Editing a nanobody against an HxlR family regulator

The target was a DNA-binding transcriptional regulator of the HxlR family from Catenuloplanes.

Target sequence: MTTQDAVDQLAASVFARHCTSRGILEDVAGKWGVLALAALNGGTYRFNALRRRVDGVSEKMLAQTLQALERDGLVRRDVQATIPPRVEYSLTPFGATVAGKVVELVELIQDEVDRRNVG

The site was mostly helical, combining a nonpolar patch with a run of acidic side chains. The binder was a 122-residue nanobody.

Starting sequence: EVQLQASGGGLVQAGGSLRLSCAASGSRSVIISMAWYRQSPGKERELVAKSSGGKTEYADSVKGRFTISNDAAKNTVDLQMNSLKPEDTAVYYCNARVLGLRGGKIVIGKVWGQGTQVTVSS

A model of the two together, with the target as the first chain:
């Protein structure tokens, strides 16, 4: 399989799916998606704890991001049956795989930048 | 901003053990990896162990003897050093790589902790 064949198959798969592949990619690749996934790779958080870790995000923007990631099957929203109810966010198994790739990409980029700056 | 505090260094006889701890504080950036480096006099700082995304990496000279581990509850990364040798004598530094925003753009940064001395005597 050539590189162009792989690109063509990916494009066809994205367009052939009914609803979500393009949307999921857009949700993951946006700055808030990248930051939220990277933060959740570190564990389970309540909304305000996650907001403090994602510097610069508004309450509205983080809520929209988490809702999109939950809809995409990347984030689990867990409502604890306590009084008052406690809402926590974590990664699904697929979400953890995606977040791992995001972290790997960031590390790859930073390693290359570090290599250039040593010289 | 993230700040790192390293502790646990000291003097130990060859064959002994030490456990270093690096505690991260602050909540304005996303930590994506944490690592331990060391520097002996007259040498460049070298990577000892790194933890990123649940994966670990070790320098060849410490494999099988050192273990890096995370404690999410304490927001710490530890380095368990066993079977210590005189050549492990160095100042040990913890390091974190972080994601944040500056001017609406993702930035990748790194933070260093203070060094902690490890001395292994014969």
């Amino acid at each position: 399989m050539t590189t162009q064949d792989a690109v063509d198959q990916l494009a066809a798969s994205v367009f052939a799916r009914h609803c979500t592949s393009r949307g999921i990619l857009e949700d993951v690749a946006g700055k808030w998606g990248v930051l939220a996934l990277a933060a959740l790779n570190g564990g389970t958080y309540r909304f305000n704890a996650l907001r403090r870790r994602v510097d610069g995000v508004s309450e509205k923007m983080l809520a929209q991001t988490l809702q999109a990631l939950e809809r995409d099957g990347l984030v689990r929203r867990d409502v604890q049956a306590t009084i008052p109810p406690r809402v926590e966010y974590s990664l699904t198994p697929f979400g953890a795989t995606v977040a791992g790739k995001v972290v790997e990409l960031v590390e790859l980029i930073q390693d290359e930048v570090d290599r250039r700056n040593v010289g | 901003e993230v700040q790192l505090q390293a502790s646990g260094g000291g003097l130990v006889q060859a064959g002994g053990s030490l456990r270093l701890s690096c505690a991260a504080s602050g909540s304005r950036s996303v930590i994506i990896s944490m690592a331990w480096y060391r520097q002996s006099p007259g040498k460049e700082r070298e990577l000892v162990a790194k933890s990123s995304g649940g994966k670990t990496e070790y320098a060849d000279s410490v494999k099988g003897r050192f273990t890096i581990s995370n404690d999410a509850a304490k927001n710490t990364v530890d380095l368990q050093m066993n079977s210590l040798k005189p050549e492990d004598t160095a100042v040990y530094y913890c390091n974190a790589r972080v994601l944040g925003l500056r001017g609406g753009k993702i930035v990748i940064g790194k933070v260093w902790g203070q060094g902690t001395q490890v001395t292994v005597s014969s």

Residues are numbered sequentially along each chain, not by an antibody scheme. All structures were modelled, so every effect on binding is a prediction, not a measurement.

Initially, the nanobody's CDR1 and CDR3 loops covered target L35, A38, A39, V103 and V106, while basic residues in CDR2 and CDR3 paired with target E104, E107, D111 and D114. Each round edited the best design so far, called the reference, beginning with the starting sequence.

1. V30D+S33H changed two CDR1 residues: V30 rested against target A38 and A39, and S33 hydrogen-bonded to target E107. The variant underperformed severely in silico and was dropped. It could not be placed reliably on the target, leaving its contacts unknown. Burying a charge beside alanines may have been costly, as may crowding a serine's space with histidine.

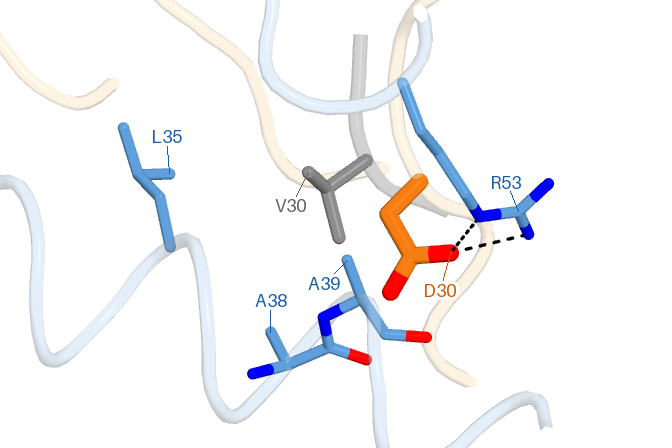
V30D near target L35, A38, A39 and R53, with the old side chain gray, the new one orange and target residues blue. These views use one predicted model apiece and draw its polar contacts as dashes; only those that persist from model to model count as bonds in the text.

2. S27D+R28Y altered binder S27, which grazed target R52 and R53, and binder R28, which lay against target D55. Predicted binding was about the same, so the reference stayed. The aspartate found no stable partner, and the tyrosine only brushed target D55. Binder A72 reached target G42, while binder R97 lost its salt bridge to target E107. This end of CDR1 appeared tolerant.

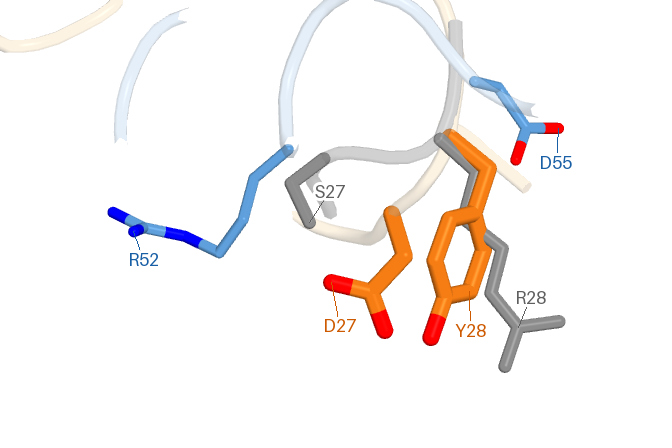
S27D+R28Y with target R52 and D55.

3. G53A+I106L edited G53 in CDR2, which scarcely reached target N41 and V103, and I106 in CDR3, which contacted target K31 and V34. The pair was computed to be favorable and became the reference. Binder A53 now sat against target G100 and V103, and binder L106 added target L35 to the earlier contacts. An extra methyl group and a shifted branch probably filled nonpolar space more snugly, though this round could not divide the credit.

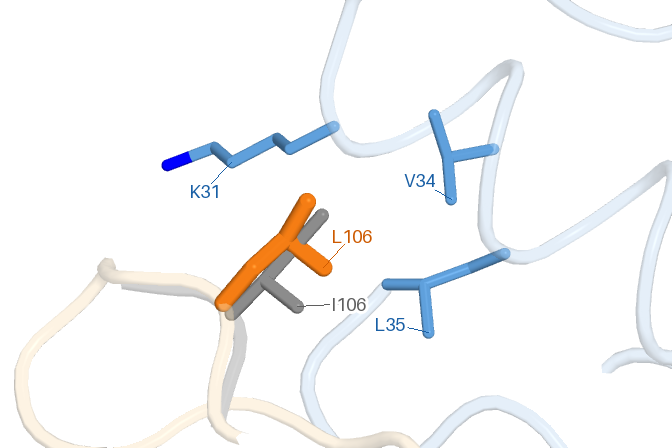
I106L with target K31, V34 and L35.

4. S52G+L106K replaced S52 in CDR2, a hydrogen-bond partner of target E107, and the leucine lying on target K31, V34 and L35. The edits were predicted to weaken binding greatly and were discarded. No dependable binding arrangement emerged. A plausible cause was the placement of a positive charge against nonpolar side chains and next to the target's own lysine.

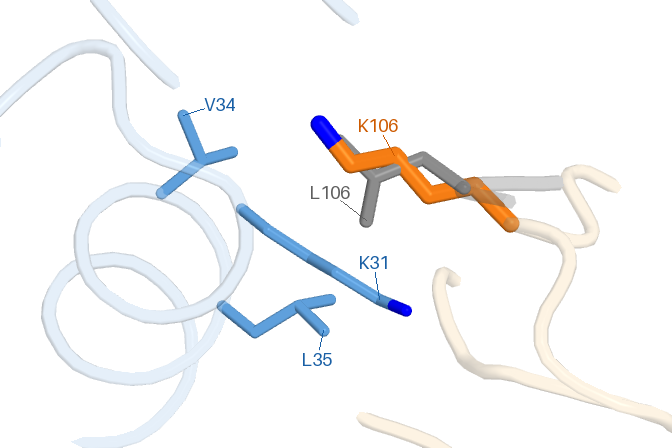
L106K with target K31, V34 and L35.

5. S52Q+L106D again replaced the serine bonded to target E107 and the leucine on target K31, V34 and L35. This variant underperformed the reference in silico by a wide margin, and its position on the target was uncertain. Aspartate might have paired with target K31, but the results with both charges suggested that binder position 106 needed a nonpolar residue. Both rounds, however, also changed binder S52.

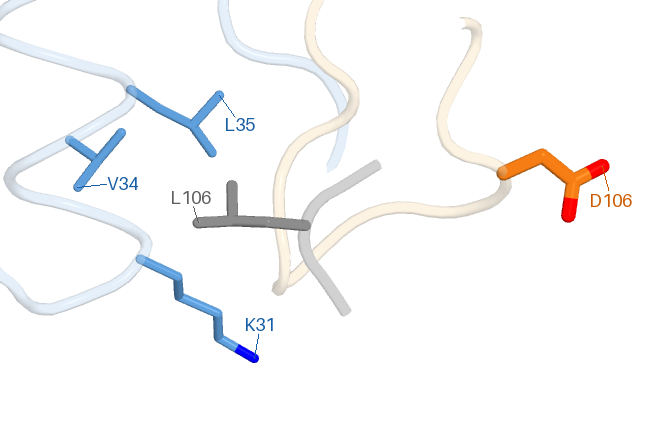
L106D, laid onto the earlier design's pose, with target K31, V34 and L35.

6. V30F+I32V enlarged the CDR1 residue on target A38 and A39 and shortened the one on target V103 and V106. The modelled interface deteriorated, and the reference stood. Binder F30 touched target L35, A39, R53 and V54 but left A38, while binder V32 kept only target V103. The ring may have been too bulky to settle, or the shorter valine may have left a gap. Touching more residues did not ensure a better fit.

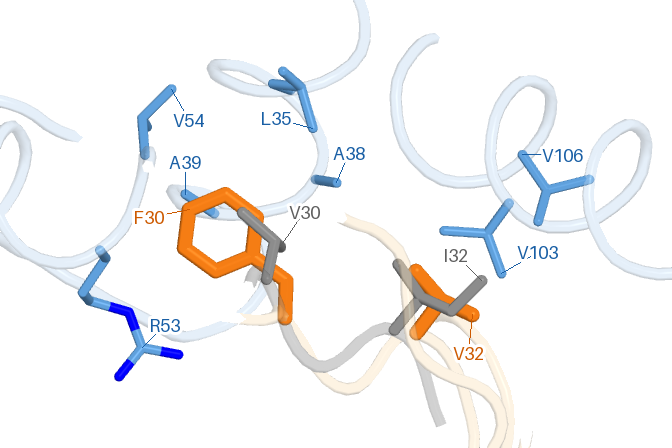
V30F+I32V with target L35, A38, A39, R53, V54, V103 and V106.

7. S27I+V30Q exchanged a serine that skimmed target R52 and the valine on target A38 and A39. The combination was computed to be unfavorable and was set aside. Binder I27 made no lasting contact, binder Q30 only grazed target L35, A39, R53 and V54, and binder L106 lost target V34. A polar amide was probably a poor substitute for valine on this largely nonpolar patch.

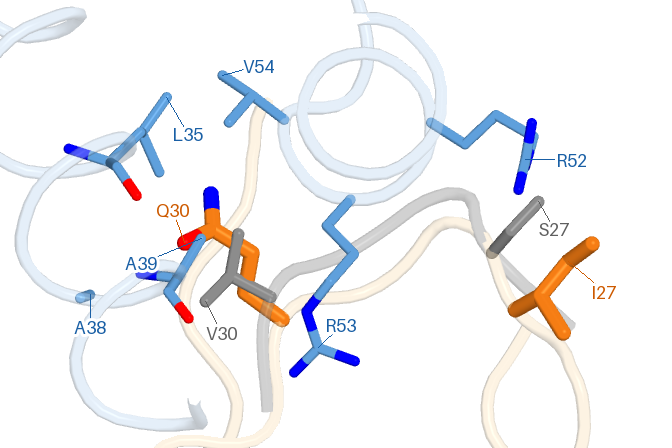
S27I+V30Q with target L35, A38, A39, R52, R53 and V54.

8. K50R+I108T changed a CDR2 lysine salt-bridged to target E107 and a CDR3 isoleucine resting on target V106 and Q110. The computed effect was roughly neutral, leaving the reference in place. Binder R50 had no steady partner, but binder T108 stayed on target V106 and hydrogen-bonded to Q110. Binder L99 and L101 gained contacts with target V106 and K31, respectively. These gains may have offset the lost salt bridge.

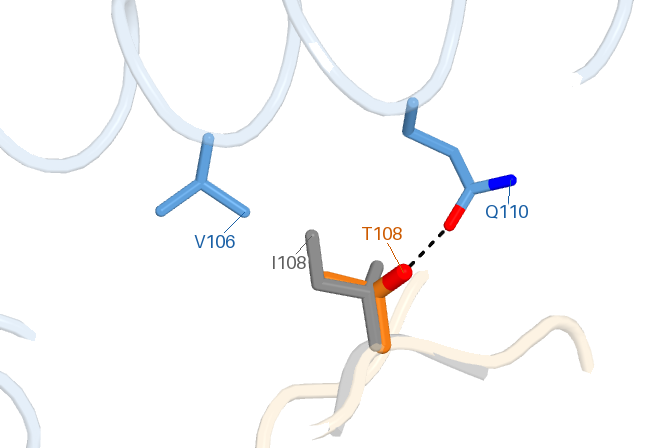
I108T with target V106 and Q110.

9. S52G+I108S trimmed the serine bonded to target E107 and the isoleucine on target V106 and Q110. The variant roughly matched the reference in silico and was not adopted. Binder G52 made no stable contact, while binder S108 hydrogen-bonded to target Q110. Binder L99 picked up target V106, perhaps covering for the missing isoleucine, and binder R97 settled against target E107 but lost its bridge to D114. The tolerance of S52G here pointed to L106K as the main problem in round 4.

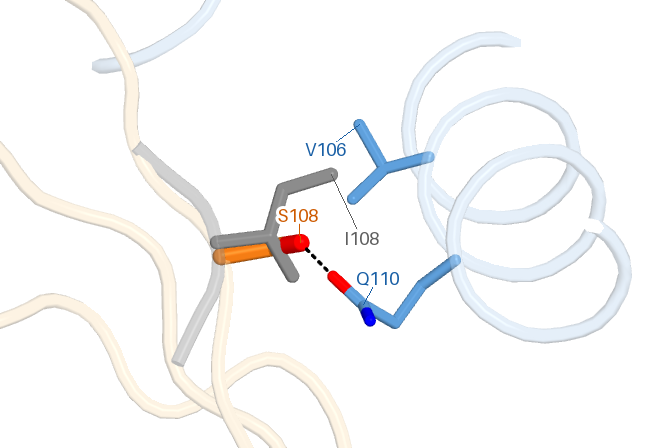
I108S with target V106 and Q110.

10. L99F+G100A added bulk in CDR3, where the leucine lay on target L35 and the glycine just brushed it. Binding was predicted to weaken, so neither edit was kept. Binder F99 spread over target V34, L35, A38 and V106, A100 remained marginal, and binder R102 gained a salt bridge to target D55. However, binder L101 lost target L35, binder L106 lost target V34, and binder G104 lost its backbone hydrogen bond to target K31. The added volume may have displaced the rest of the loop.

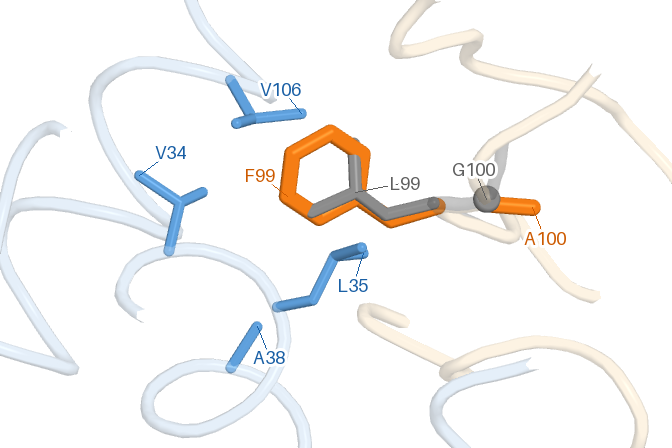
L99F+G100A with target V34, L35, A38 and V106.

11. S52G+L106I removed the serine bonded to target E107 and restored isoleucine where leucine touched target K31, V34 and L35. The design underperformed in silico, and the reference held. Binder G52 had no consistent partner, while binder I106 touched the same residues as leucine. Binder S27 even gained a backbone hydrogen bond with target R53, so the contacts did not readily explain the result. Since S52G had been tolerated in round 9, leucine's shape seemed preferable at position 106.

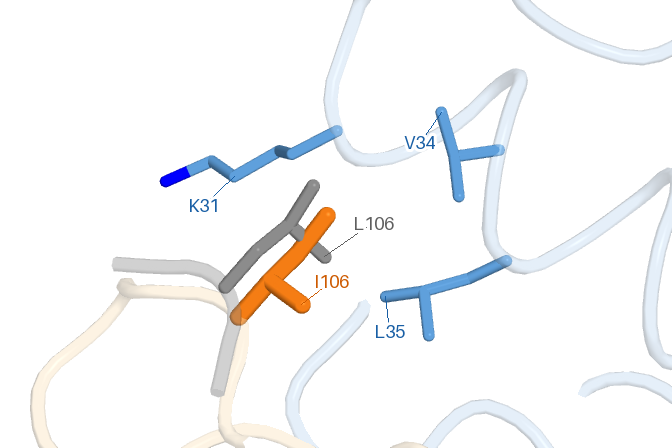
L106I with target K31, V34 and L35.

12. R28N+L101Y replaced a CDR1 arginine, by now salt-bridged to target D55, and a CDR3 leucine on target W32 and L35. The modelled interface deteriorated, and the edits were dropped. Binder N28 touched target D55 without the charge pairing. Binder Y101 contacted target W32 and hydrogen-bonded to K31 but left L35. As in round 10, binder G104 lost its bond to target K31 and binder L106 lost target V34, again suggesting that an aromatic ring disturbed this loop.

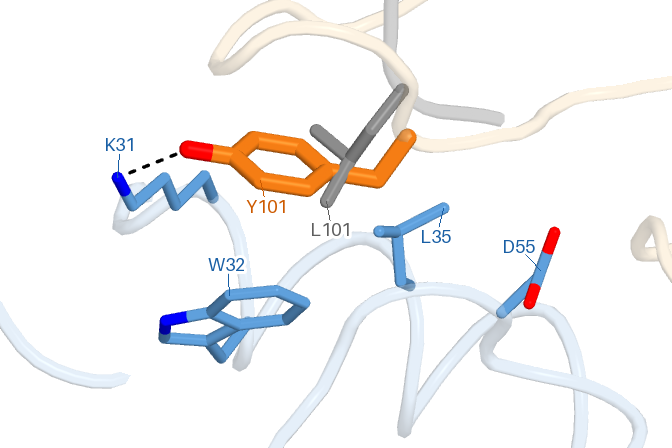
L101Y with target K31, W32, L35 and D55.

13. S27Y+S33R enlarged two CDR1 serines, the first grazing target R52 and the second hydrogen-bonded to target E107. Predicted binding hardly moved, and the reference was retained. Binder Y27 leaned on target R53, and binder R33 lay against target E107 without forming a salt bridge. Binder K50 lost its own bridge to that glutamate, so gains and losses may have cancelled. Placing a positive charge near an acid did not guarantee a pairing.

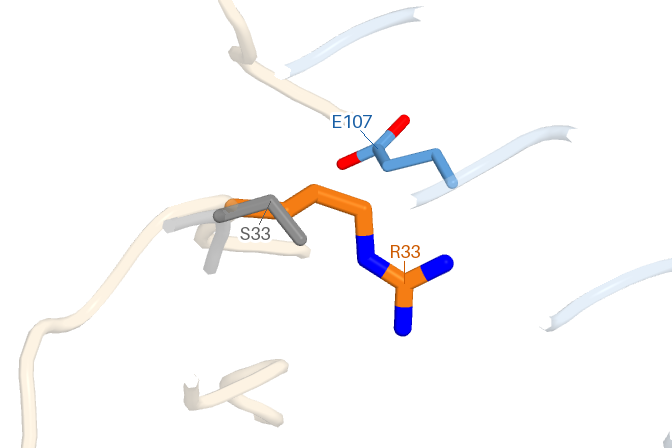
S33R with target E107.

14. R97N+K110Y removed two CDR3 charges. The arginine had bridged to target E107, D111 and D114 and rested on Q110, while the lysine had paired with target D114. The change was computed to be unfavorable and was not kept. Binder N97 only skimmed target E107 and Q110, and binder Y110 made glancing contact with target Q110, D111 and D114. Losing both charges probably left this acidic stretch poorly complemented.

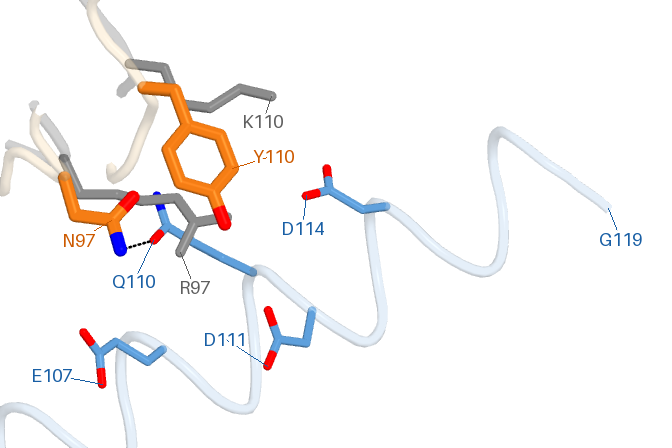
R97N+K110Y with target E107, Q110, D111 and D114.

15. V30I+S52Y extended the valine on target A38 and A39 and replaced the serine bonded to target E107. The variant outperformed the reference in silico and took its place. Binder I30 kept both alanines and added target L35 and R53, while binder Y52 lay across target V103, E104 and E107. Binder K50 gained a bridge to target D111, although binder R28 and I32 lost their packing against target D55 and V103, respectively. Broader packing probably outweighed the lost hydrogen bond, but neither edit was tested alone.

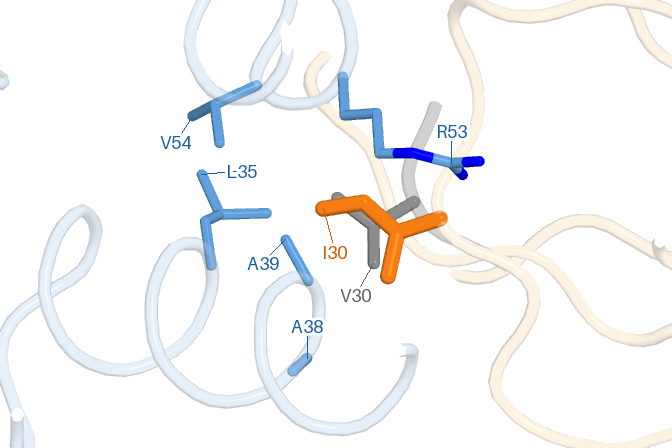
V30I with target L35, A38, A39, R53 and V54.

16. R97I+G104D changed the arginine bridging target E107, D111 and D114, along with the CDR3 glycine whose backbone bonded to target K31. The result was computed to be about level with the new reference, which stayed. Binder I97 only brushed target V106, E107 and Q110, and binder D104 preserved the backbone bond. Binder R28 regained its bridge to target D55 and binder I32 returned to target V103, possibly compensating. The arginine's salt bridges thus appeared dispensable in this combination.

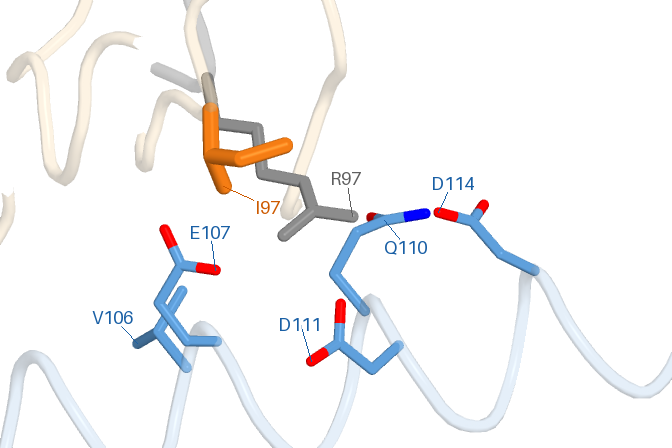
R97I with target V106, E107, Q110, D111 and D114.

17. G54R+R97S edited a CDR2 glycine with no regular target contact and the same arginine on target E107, D111 and D114. The pair was predicted to weaken binding and was discarded. Binder R54 scarcely reached target N41 and A96, binder S97 hydrogen-bonded to target E107, and binder I30 lost target R53. Although binder I32 gained some packing, the new contacts apparently did not make up for the salt bridges this time.

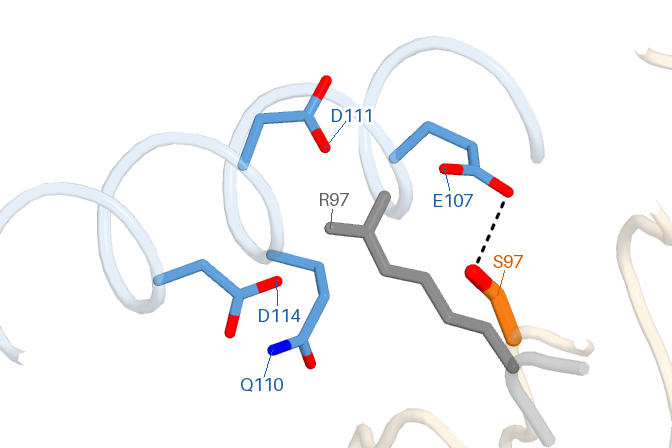
R97S with target E107, Q110, D111 and D114.

18. I32L+I108S replaced the CDR1 isoleucine on target V106 and the CDR3 isoleucine on target V106 and Q110. The variant underperformed in silico, leaving the reference unchanged. Binder L32 touched target V103 and V106, and binder S108 hydrogen-bonded to target Q110. Elsewhere, binder I30, K50 and Y52 lost contacts with target R53, D111 and E107, respectively. Because I108S had been tolerated in round 9, albeit in another background, leucine's different branching was the likelier cause.

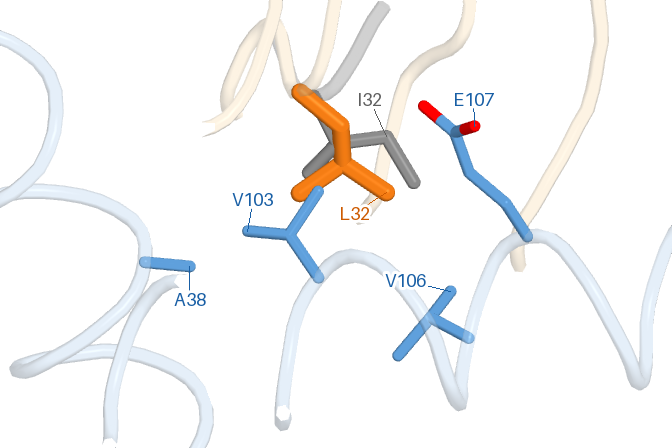
I32L with target A38, V103, V106 and E107.

The best design was the reference from round 15, carrying V30I+S52Y+G53A+I106L. It outperformed the starting nanobody in silico, and its interface was predicted with moderate confidence.

Final sequence: EVQLQASGGGLVQAGGSLRLSCAASGSRSIIISMAWYRQSPGKERELVAKSYAGKTEYADSVKGRFTISNDAAKNTVDLQMNSLKPEDTAVYYCNARVLGLRGGKLVIGKVWGQGTQVTVSS

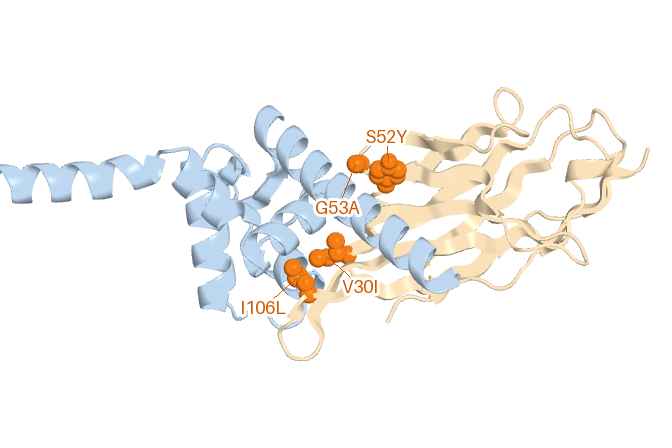
The final complex, with the target pale blue, the binder pale orange and side chains that differ from the start as orange spheres.

The predictions favored a binder that covered the target's nonpolar surface around V34, L35, A38 and A39 with medium-sized aliphatic side chains: isoleucine at binder position 30 and leucines at 99, 101 and 106. Against the target stretch from G100 to E107, they favored isoleucine at binder position 32, tyrosine at 52 and alanine at 53. Binder K50, K55, R97 and K110 complemented the target's acids, although not every salt bridge was needed, and binder positions 27 and 108 accepted varied side chains in some combinations.

The predictions argued against charged, polar or aromatic residues at binder position 30, charges at 106, aromatic rings at 99 or 101, and removing the charges at 97 and 110 together. Since all edits came in pairs, each single-position preference remained an inference. Overall, the models favored added packing that left CDR3 seated, with its backbone hydrogen bond to target K31 intact.